Biochemist: The target is a bacterial plasmid stabilization protein: MNSSENSTYKVQLLAQPRSYLKRVDRATQKRIATAIEAISANPVSGPNIKPLRGFTQKYRYRVGDIRIIYNVKIEERLIIIEVIGPRGDVYKK

The starting antibody Fv is: VH: QVQLVQSGAEVKKPGASVKVSCKAFGYSFIFHAIHWVRQAPGQGLEWVGWILPHSGNTKYAQKFQGRVTMTRDTSISTAYMELSRLRSDDTAVYYCARGGLGPSIFDEGVWGQGTMVTVSS VL: DIQMTQSPSSVSASVGDRVTIACRASQDIYKFLNWYQQRPGKAPQLLIYAASNLQSGVPSRFSGSGSGTDFTLTINSLQPEDFATYYCQQGFSRSATFGGGTKLEIK

Backbone model:
């Protein structure tokens, strides 16, 4: 089967996600890392993905009680991870 | 503050193996690929491969397939590159460099200081 | 693999000169192109990421441009510390590929 290189997005983490990852335990870090790989491969559709209302290029990815909020820049093939945290916290920001 | 610190210089005979270490500081080790790049004396940069620390998944340049093994120990934030069946043309400085998440490589591009590996008979 | 062709392979220039280095990719790599500076005996250091973004601490005399297949590094008003070798590197594919390098020498 063809490589996923042409369908794969590059990922950049903003400050809050980097800080959050330093605070969580290793098991949670691993779950989030796996989620980020899935997002990079298919950012706009999947069982854990929802578009955010009011935004054309923002989505959330669900990892248990954790949400990853990201922006997809299709023309640049770039994903910016804007917020990671418990579902109650991510939508306040 | 992001820093990669490599093990010291090695002198080896042809046919031997070498294992170079790369310890990461100042970031979440499991989220960024570690690339290995070598530079023979007077030559350009040559990509050897990468490892994804969280999964242990690797990709090697075709030239090194079958001779290189990349591993990591996430408990001490350290990546390793082992090159076997050494030849004199494997003499080079071996660098580790932090890449991006999985296939993302547009992170800050931090390099280790390099490890000189000399292969001579 | 994506081939990266860098030109020229070397250039002689004087302090104060403007120098331009070209890098061409064998296929569309969007803006996923880095520029590195390597001084003799030192590890490479990132200058430019994503084609045009200056890395923190890099002097503003360095600039990068391009997208797709054609990319340029420009050094305005060359300084003595700029005499080094410069490499482009594509970050689009899962195989990091470097250009052959451009050695910038004092005239």
């Amino acid at each position: 089967m063809n490589s996923s290189e042409n369908s794969t997005y590059k990922v950049q983490l903003l400050a809050q996600p980097r800080s959050y990852l330093k605070r969580v335990d290793r098991a949670t870090q691993k779950r989030i890392a796996t989620a980020i790989e899935a997002i990079s491969a298919n950012p706009v559709s999947g069982p854990n993905i929802k578009p955010l209302r009011g935004f054309t290029q923002k989505y959330r990815y669900r990892v248990g009680d954790i949400r990853i909020i990201y922006n997809v820049k299709i023309e640049e093939r770039l994903i910016i991870i804007e917020v990671i945290g418990p579902r109650g916290d991510v939508y306040k920001k | 503050q992001v820093q990669l610190v490599q093990s010291g210089a090695e002198v080896k005979k042809p046919g031997a193996s070498v294992k170079v270490s790369c310890k990461a500081f100042g970031y979440s080790f499991i989220f960024h690929a570690i690339h290995w790049v070598r530079q023979a004396p007077g030559q350009g940069l040559e990509w050897v491969g990468w490892i994804l620390p969280h999964s242990g998944n690797t990709k090697y340049a075709q030239k090194f397939q079958g001779r290189v093994t990349m591993t990591r120990d996430t408990s001490i934030s350290t990546a390793y590159m082992e090159l076997s069946r050494l030849r004199s043309d494997d003499t080079a400085v071996y660098y580790c460099a932090r890449g991006g998440l999985g296939p993302s490589i547009f992170d800050e591009g931090v390099w280790g200081q390099g490890t000189m590996v000399t292969v001579s008979s | 693999d994506i081939q990266m062709t860098q030109s020229p392979s070397s250039v002689s220039a004087s302090v104060g000169d403007r120098v331009t280095i070209a890098c061409r990719a064998s296929q569309d790599i969007y803006k996923f192109l880095n520029w590195y500076q390597q001084r003799p005996g030192k590890a490479p250091q990132l200058l430019i990421y994503a084609a045009s973004n200056l890395q923190s601490g890099v002097p503003s005399r360095f600039s990068g441009s391009g997208s797709g297949t054609d990319f340029t590094l420009t050094i305005n008003s060359l300084q003595p510390e700029d005499f080094a070798t410069y490499y482009c590197q594509q970050g689009f594919s899962r195989s990091a590929t470097f250009g052959g390098g451009t050695k910038l020498e004092i005239k």

Structural biologist: All the structures and binding effects we discuss are predicted, not measured.

Biochemist: Numbering sequentially along each chain, how would you classify tryptophan in place of heavy Pro103: stronger binder, weaker binder or no change?

Structural biologist: Stronger, by prediction, so it becomes the current lead. Proline in this CDR-H3 position only grazes target Thr8 and Ser40. Tryptophan lies against the target's helical Glu37 and Ala41, and hydrogen bonds to Ser40 and the Glu37 backbone. Its large ring probably fills space that proline cannot reach.

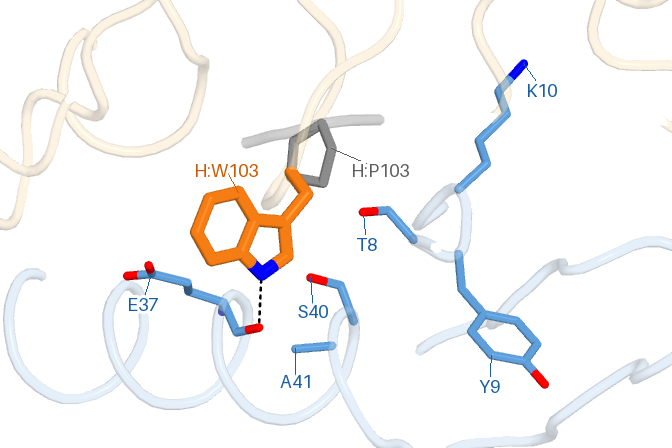
Tryptophan (orange) in place of heavy Pro103 (gray), with target residues including Glu37, Ser40 and Ala41 in blue. Only one of the repeated predictions is pictured each time, with dashes for its possible hydrogen bonds; the text follows the consensus of the predictions, so the two can differ.

Biochemist: Is serine in place of heavy Phe31 likely to hurt the interaction?

Structural biologist: Yes, the predicted loss is large. In CDR-H1, phenylalanine nestles among target Leu21, Gln29, Ile32, Ala33 and Ile36. The serine variant cannot be placed reliably, but a small polar group presumably leaves that mostly hydrophobic patch uncovered.

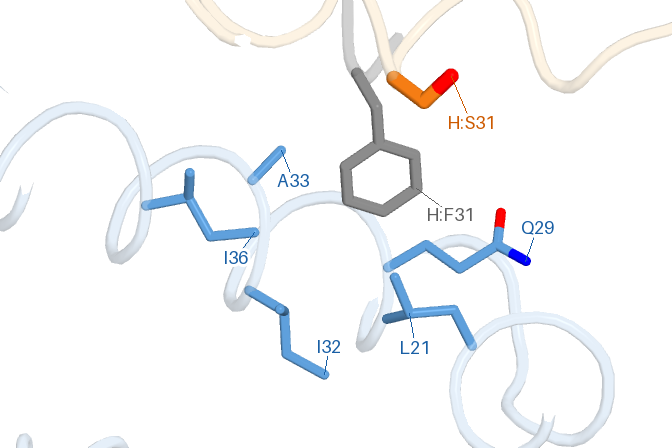
Serine in place of heavy Phe31, overlaid on the earlier pose near target Leu21, Gln29 and Ile32.

Biochemist: Would tryptophan in place of heavy His54 make the binder better?

Structural biologist: The prediction says yes, and it joins the current lead. Both CDR-H2 side chains touch target Ala33, Thr34 and Glu37 and hydrogen bond to Glu37, but tryptophan also reaches Lys30. Covering more helix may be what helps, although the antibody also shifts, changing other contacts and bringing heavy Arg72 near the similarly charged target Lys30.

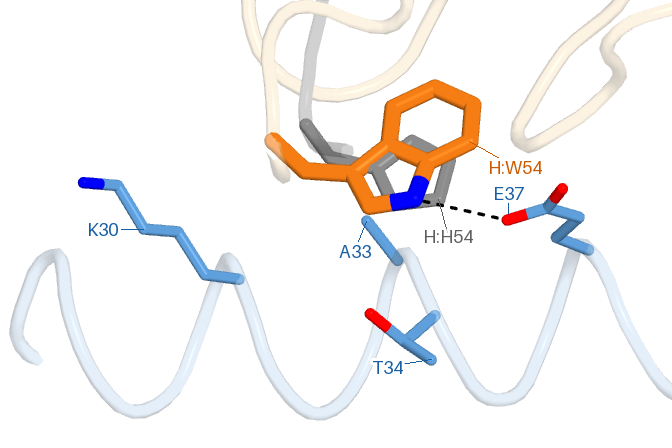
Tryptophan in place of heavy His54, beside target Lys30, Ala33, Thr34 and Glu37.

Biochemist: Stronger, weaker or unchanged with tyrosine in place of light Ser93?

Structural biologist: Essentially unchanged in the prediction, so serine stays. It brushes target Glu5 from CDR-L3, whereas tyrosine rests on Ser4. Elsewhere, heavy Thr74 gains a backbone hydrogen bond to target Arg26 and light Yyr49 leaves target Lys10, with no net benefit.

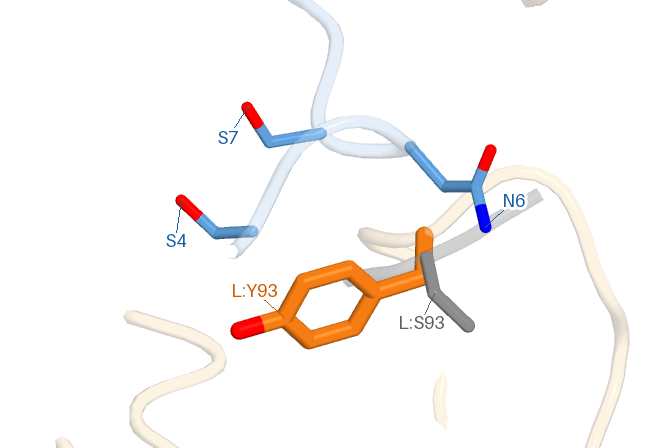
Tyrosine in place of light Ser93, with the old binder overlaid on the new pose near target Ser4, Asn6 and Ser7.

Biochemist: Should we expect aspartate in place of heavy Gly102 to hurt?

Structural biologist: Yes, modelled binding weakens. This CDR-H3 glycine lies just within reach of target Ile36 and Glu37. Aspartate meets target Lys10 instead, the antibody moves, and heavy Leu101 loses target Val11. Even beside an opposite charge, adding a side chain may disturb the loop's fit.

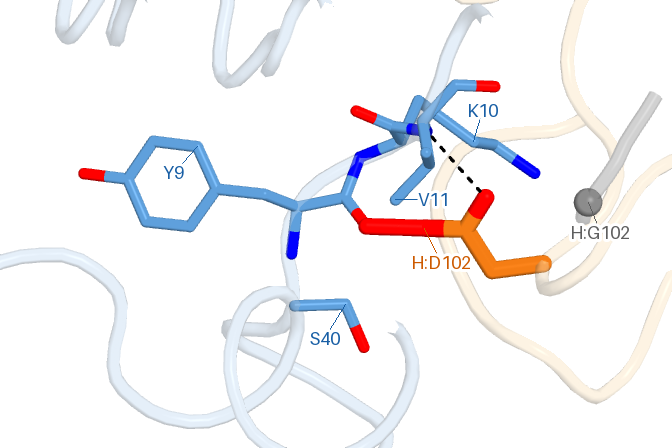
Aspartate in place of heavy Gly102, with the old binder overlaid on the new pose near target Lys10 and Val11.

Biochemist: Would asparagine in place of light Ala50 improve things?

Structural biologist: Probably not; predicted binding is about the same, and alanine stays. It touches target Arg77 from CDR-L2, while asparagine finds no lasting partner in a shifted pose. That small contact seems dispensable.

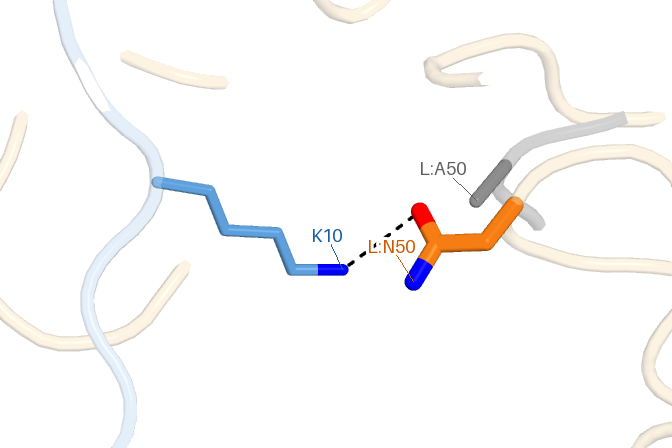
Asparagine in place of light Ala50, with the old binder overlaid on the new pose near target Lys10.

Biochemist: With aspartate in place of heavy Leu101, does the antibody attach better?

Structural biologist: No, it is predicted to attach far less well. The CDR-H3 leucine covers Val11 and Leu13 on a target strand. No dependable pose emerges for aspartate, whose charge is probably costly to bury against those hydrophobic side chains.

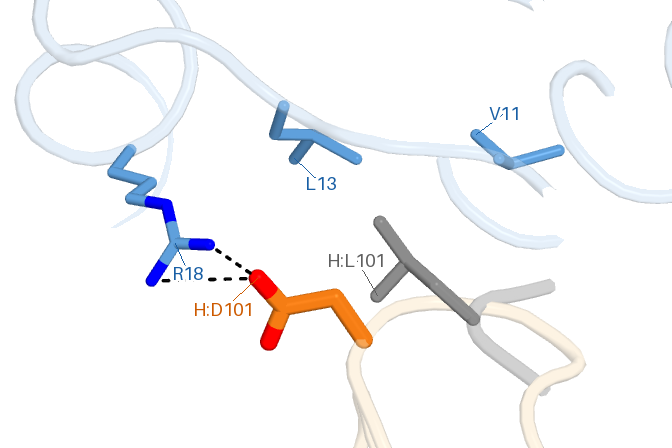
Aspartate in place of heavy Leu101, with target Val11, Leu13 and Arg18.

Biochemist: Where does aspartate in place of light Arg94 fall: stronger, weaker or unchanged?

Structural biologist: Much weaker, as computed. The CDR-L3 arginine only skims target Glu5 and Glu37, but both are acidic, so reversing its charge could turn attraction into repulsion. That remains an inference, since the variant's placement is uncertain.

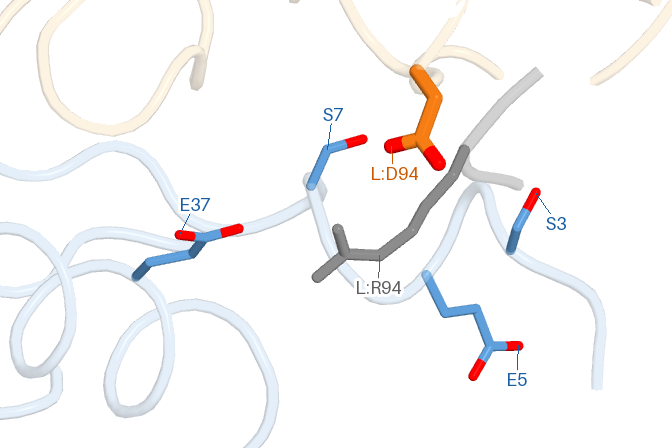
Aspartate in place of light Arg94, with target Glu5 and Glu37.

Biochemist: Is leucine in place of heavy Phe31 likely to do harm?

Structural biologist: No, it is predicted to help, and the current lead takes it on. Leucine keeps target Leu21 and Gln29 but gives up Ile32 and Ala33, so local contacts alone don't explain the gain. The antibody resettles: heavy Arg72 leaves target Lys30, the heavy Thr74 backbone bonds to target Arg26, and light Tyr30 meets target Glu75 and Arg77, though some other contacts go. A smaller hydrophobic residue may permit a better overall fit.

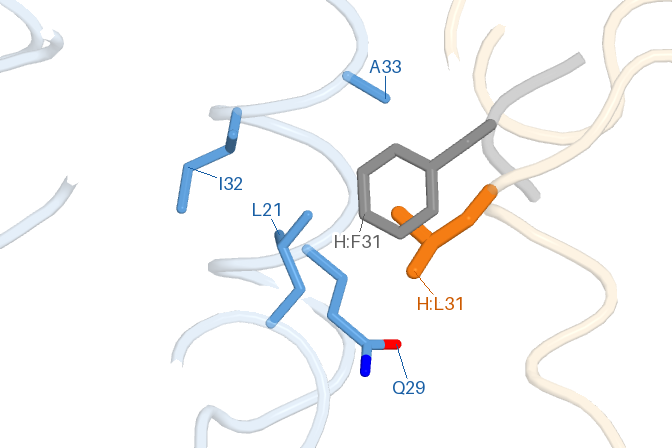
Leucine in place of heavy Phe31, beside target Leu21, Gln29, Ile32 and Ala33.

Biochemist: Would histidine in place of heavy Trp54 make this version better?

Structural biologist: Probably not; the prediction is far worse. Histidine keeps the hydrogen bond to target Glu37 and touches Ala33 and Thr34, but lacks tryptophan's packing against Lys30 and Glu37. The broad ring seems to matter beyond the hydrogen bond.

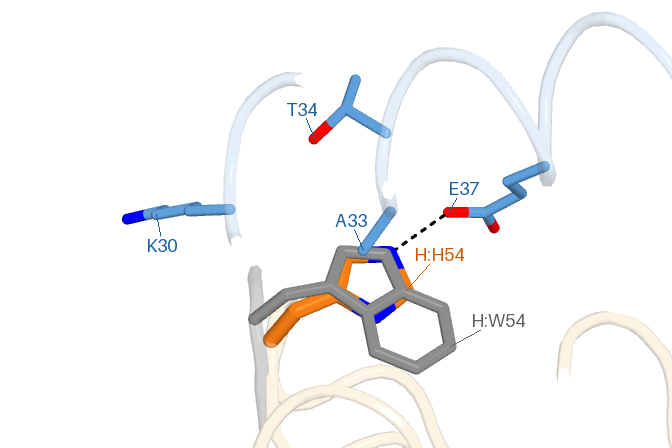
Histidine in place of heavy Trp54, beside target Lys30, Ala33, Thr34 and Glu37.

Biochemist: Does it attach better with threonine in place of heavy Leu31?

Structural biologist: No, much less well in the model. Threonine retains target Gln29 but loses Leu21, and light Tyr30 parts from target Glu75. Together with the serine round, this suggests that the position needs enough hydrophobic reach to meet target Leu21.

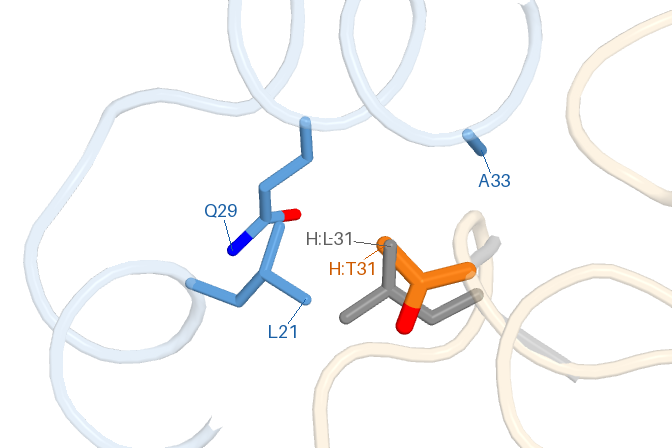
Threonine in place of heavy Leu31, with target Leu21, Gln29 and Ala33.

Biochemist: How would you sort phenylalanine in place of light Ser95: stronger, weaker or no change?

Structural biologist: No real change is predicted, so it isn't kept. The ring turns a glancing CDR-L3 contact with target Glu5 into a fuller one, but a nonpolar group probably gains little beside a charged residue.

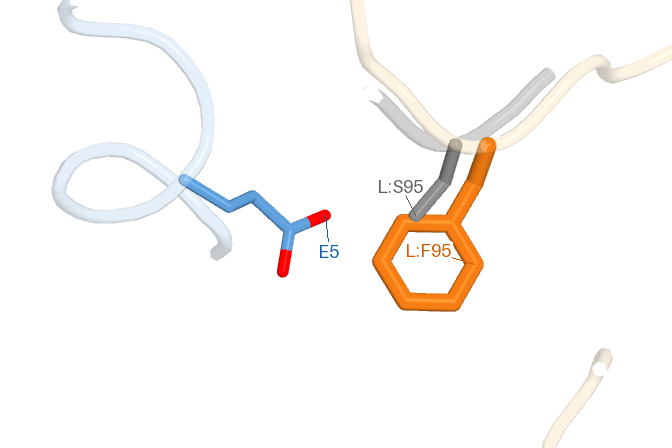
Phenylalanine in place of light Ser95, beside target Glu5.

Biochemist: Is phenylalanine in place of heavy Leu52 likely to impair binding?

Structural biologist: Yes, severely, according to the prediction. This CDR-H2 leucine hardly reaches target Glu37, and the variant has no trustworthy pose, so contacts don't explain the loss. The rigid ring might crowd neighbouring loops.

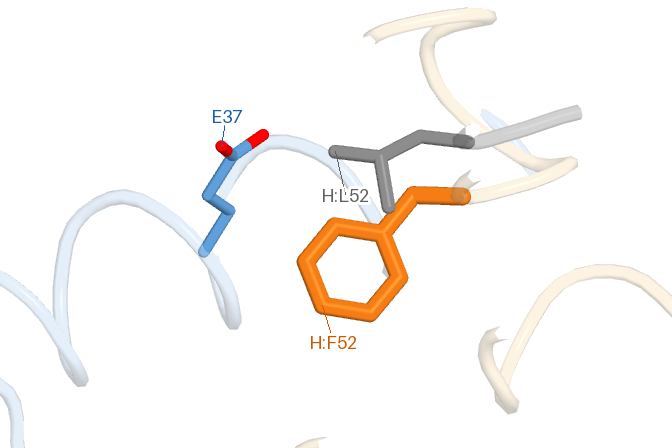
Phenylalanine in place of heavy Leu52, with target Glu37.

Biochemist: Would tyrosine in place of light Gln27 be an improvement?

Structural biologist: Probably not; computed binding looks unchanged, and glutamine stays. Tyrosine in CDR-L1 leans on target Asn6, which glutamine only grazes. Light Asp1 also comes near target Glu5, and their like charges may offset any benefit.

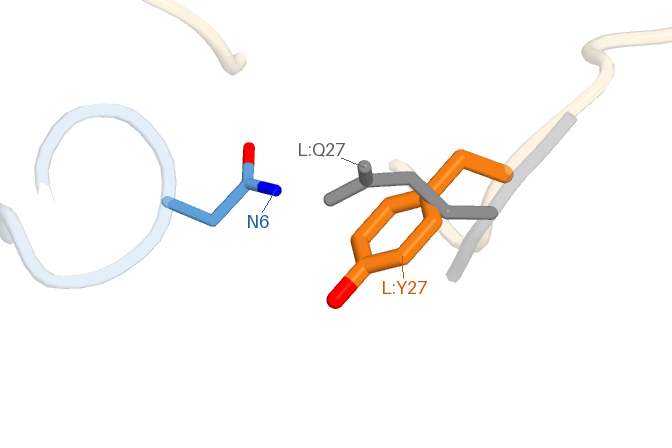
Tyrosine in place of light Gln27, beside target Asn6.

Biochemist: On the current lead, does aspartate in place of heavy Leu101 give better attachment?

Structural biologist: No, predicted attachment is weaker. Leucine now rests only on target Leu13, and aspartate holds no consistent contact. The mutation loses in both backgrounds, which supports a hydrophobic preference here.

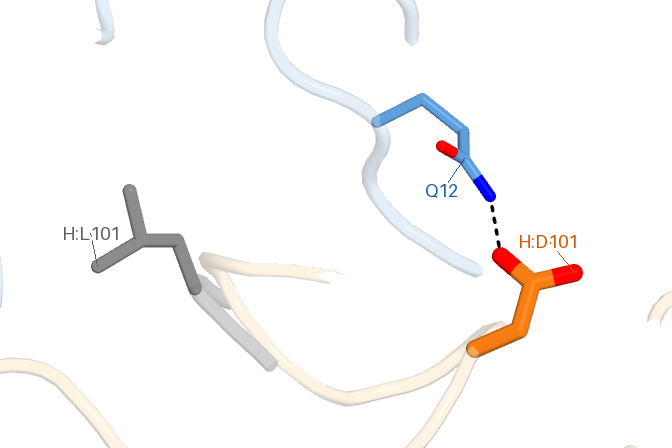
Aspartate in place of heavy Leu101, with the old binder overlaid on the new pose near target Gln12.

Biochemist: Is the binder stronger, weaker or the same with tyrosine in place of heavy Ser28?

Structural biologist: Far weaker, by prediction. Serine in CDR-H1 scarcely meets target Gln29, while tyrosine reaches Lys22 and the pose moves. The backbones of light Gly91 and Phe92 lose their hydrogen bonds to target Lys10. A new salt bridge from heavy Asp107 to that lysine apparently fails to compensate.

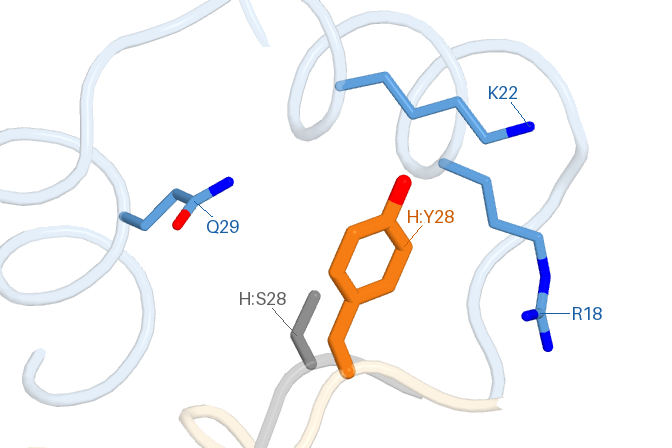
Tyrosine in place of heavy Ser28, with the old binder overlaid on the new pose near target Arg18, Lys22 and Gln29.

Biochemist: Would you expect leucine in place of heavy Trp54 to hurt?

Structural biologist: Yes, the modelled loss is large. Tryptophan spans target Lys30, Ala33 and Glu37, whereas the leucine variant finds no convincing placement. Leucine has neither the flat ring nor a side-chain donor for Glu37, so hydrophobicity alone seems insufficient.

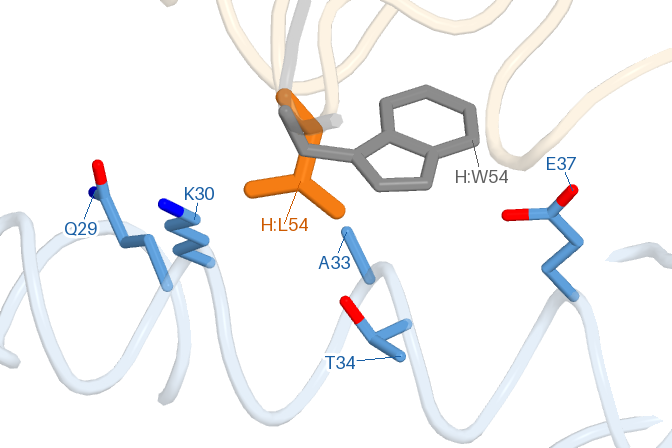
Leucine in place of heavy Trp54, overlaid on the earlier pose near target Lys30, Ala33 and Glu37.

Biochemist: Would glutamine in place of heavy Ser28 make the binder better?

Structural biologist: Probably not; it looks worse in the prediction. Like tyrosine, glutamine trades a faint contact with target Gln29 for packing against Lys22, and here light Tyr30 loses target Glu75. Extra bulk at this position may unsettle distant contacts.

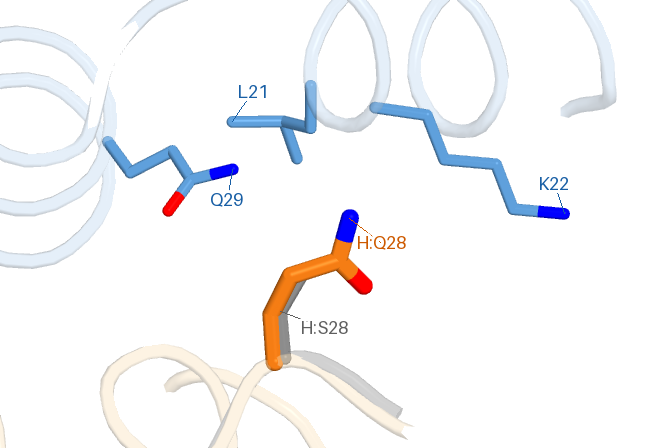
Glutamine in place of heavy Ser28, with target Leu21, Lys22 and Gln29.

Biochemist: Which design comes out best overall?

Structural biologist: The one with leucine in place of heavy Phe31 and tryptophan in place of both heavy His54 and heavy Pro103. It is predicted to bind far better than the start, with moderate confidence in the modelled interface.

Its sequence is: VH: QVQLVQSGAEVKKPGASVKVSCKAFGYSFILHAIHWVRQAPGQGLEWVGWILPWSGNTKYAQKFQGRVTMTRDTSISTAYMELSRLRSDDTAVYYCARGGLGWSIFDEGVWGQGTMVTVSS VL: DIQMTQSPSSVSASVGDRVTIACRASQDIYKFLNWYQQRPGKAPQLLIYAASNLQSGVPSRFSGSGSGTDFTLTINSLQPEDFATYYCQQGFSRSATFGGGTKLEIK

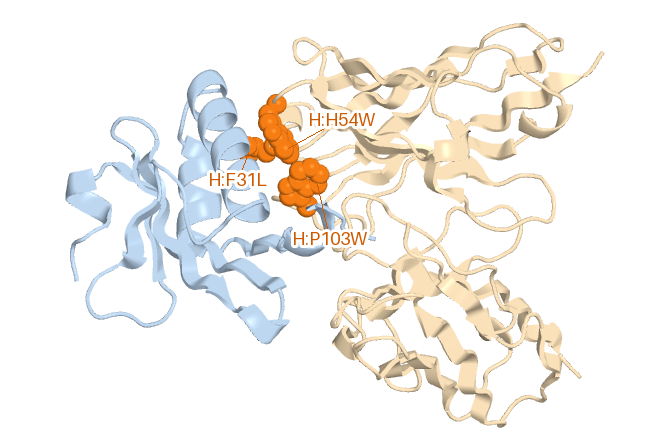
The final complex, with the target pale blue, the binder pale orange and the mutated side chains as orange spheres.

Biochemist: So what does this target want from a binder?

Structural biologist: The predictions favor hydrophobic side chains at heavy 31 and 101, facing target Leu21 and Leu13 respectively, with leucine the best of those tried. They favor large rings that can also hydrogen bond at heavy 54 and 103, where tryptophans engage target Glu37 and Ser40. Heavy Ile30 and Thr74 add contacts with target Arg26. Aromatic light Tyr30, Phe32 and Phe92 lie against target Arg77, while the backbone of light 91 to 93 holds target Lys10.

They disfavor small polar residues at heavy 31, smaller replacements for heavy Trp54, aspartate at heavy 101, heavy 102 or light 94, and added bulk at heavy 28 or 52. Extra aromatic contacts near the target's amino terminus bring no predicted gain.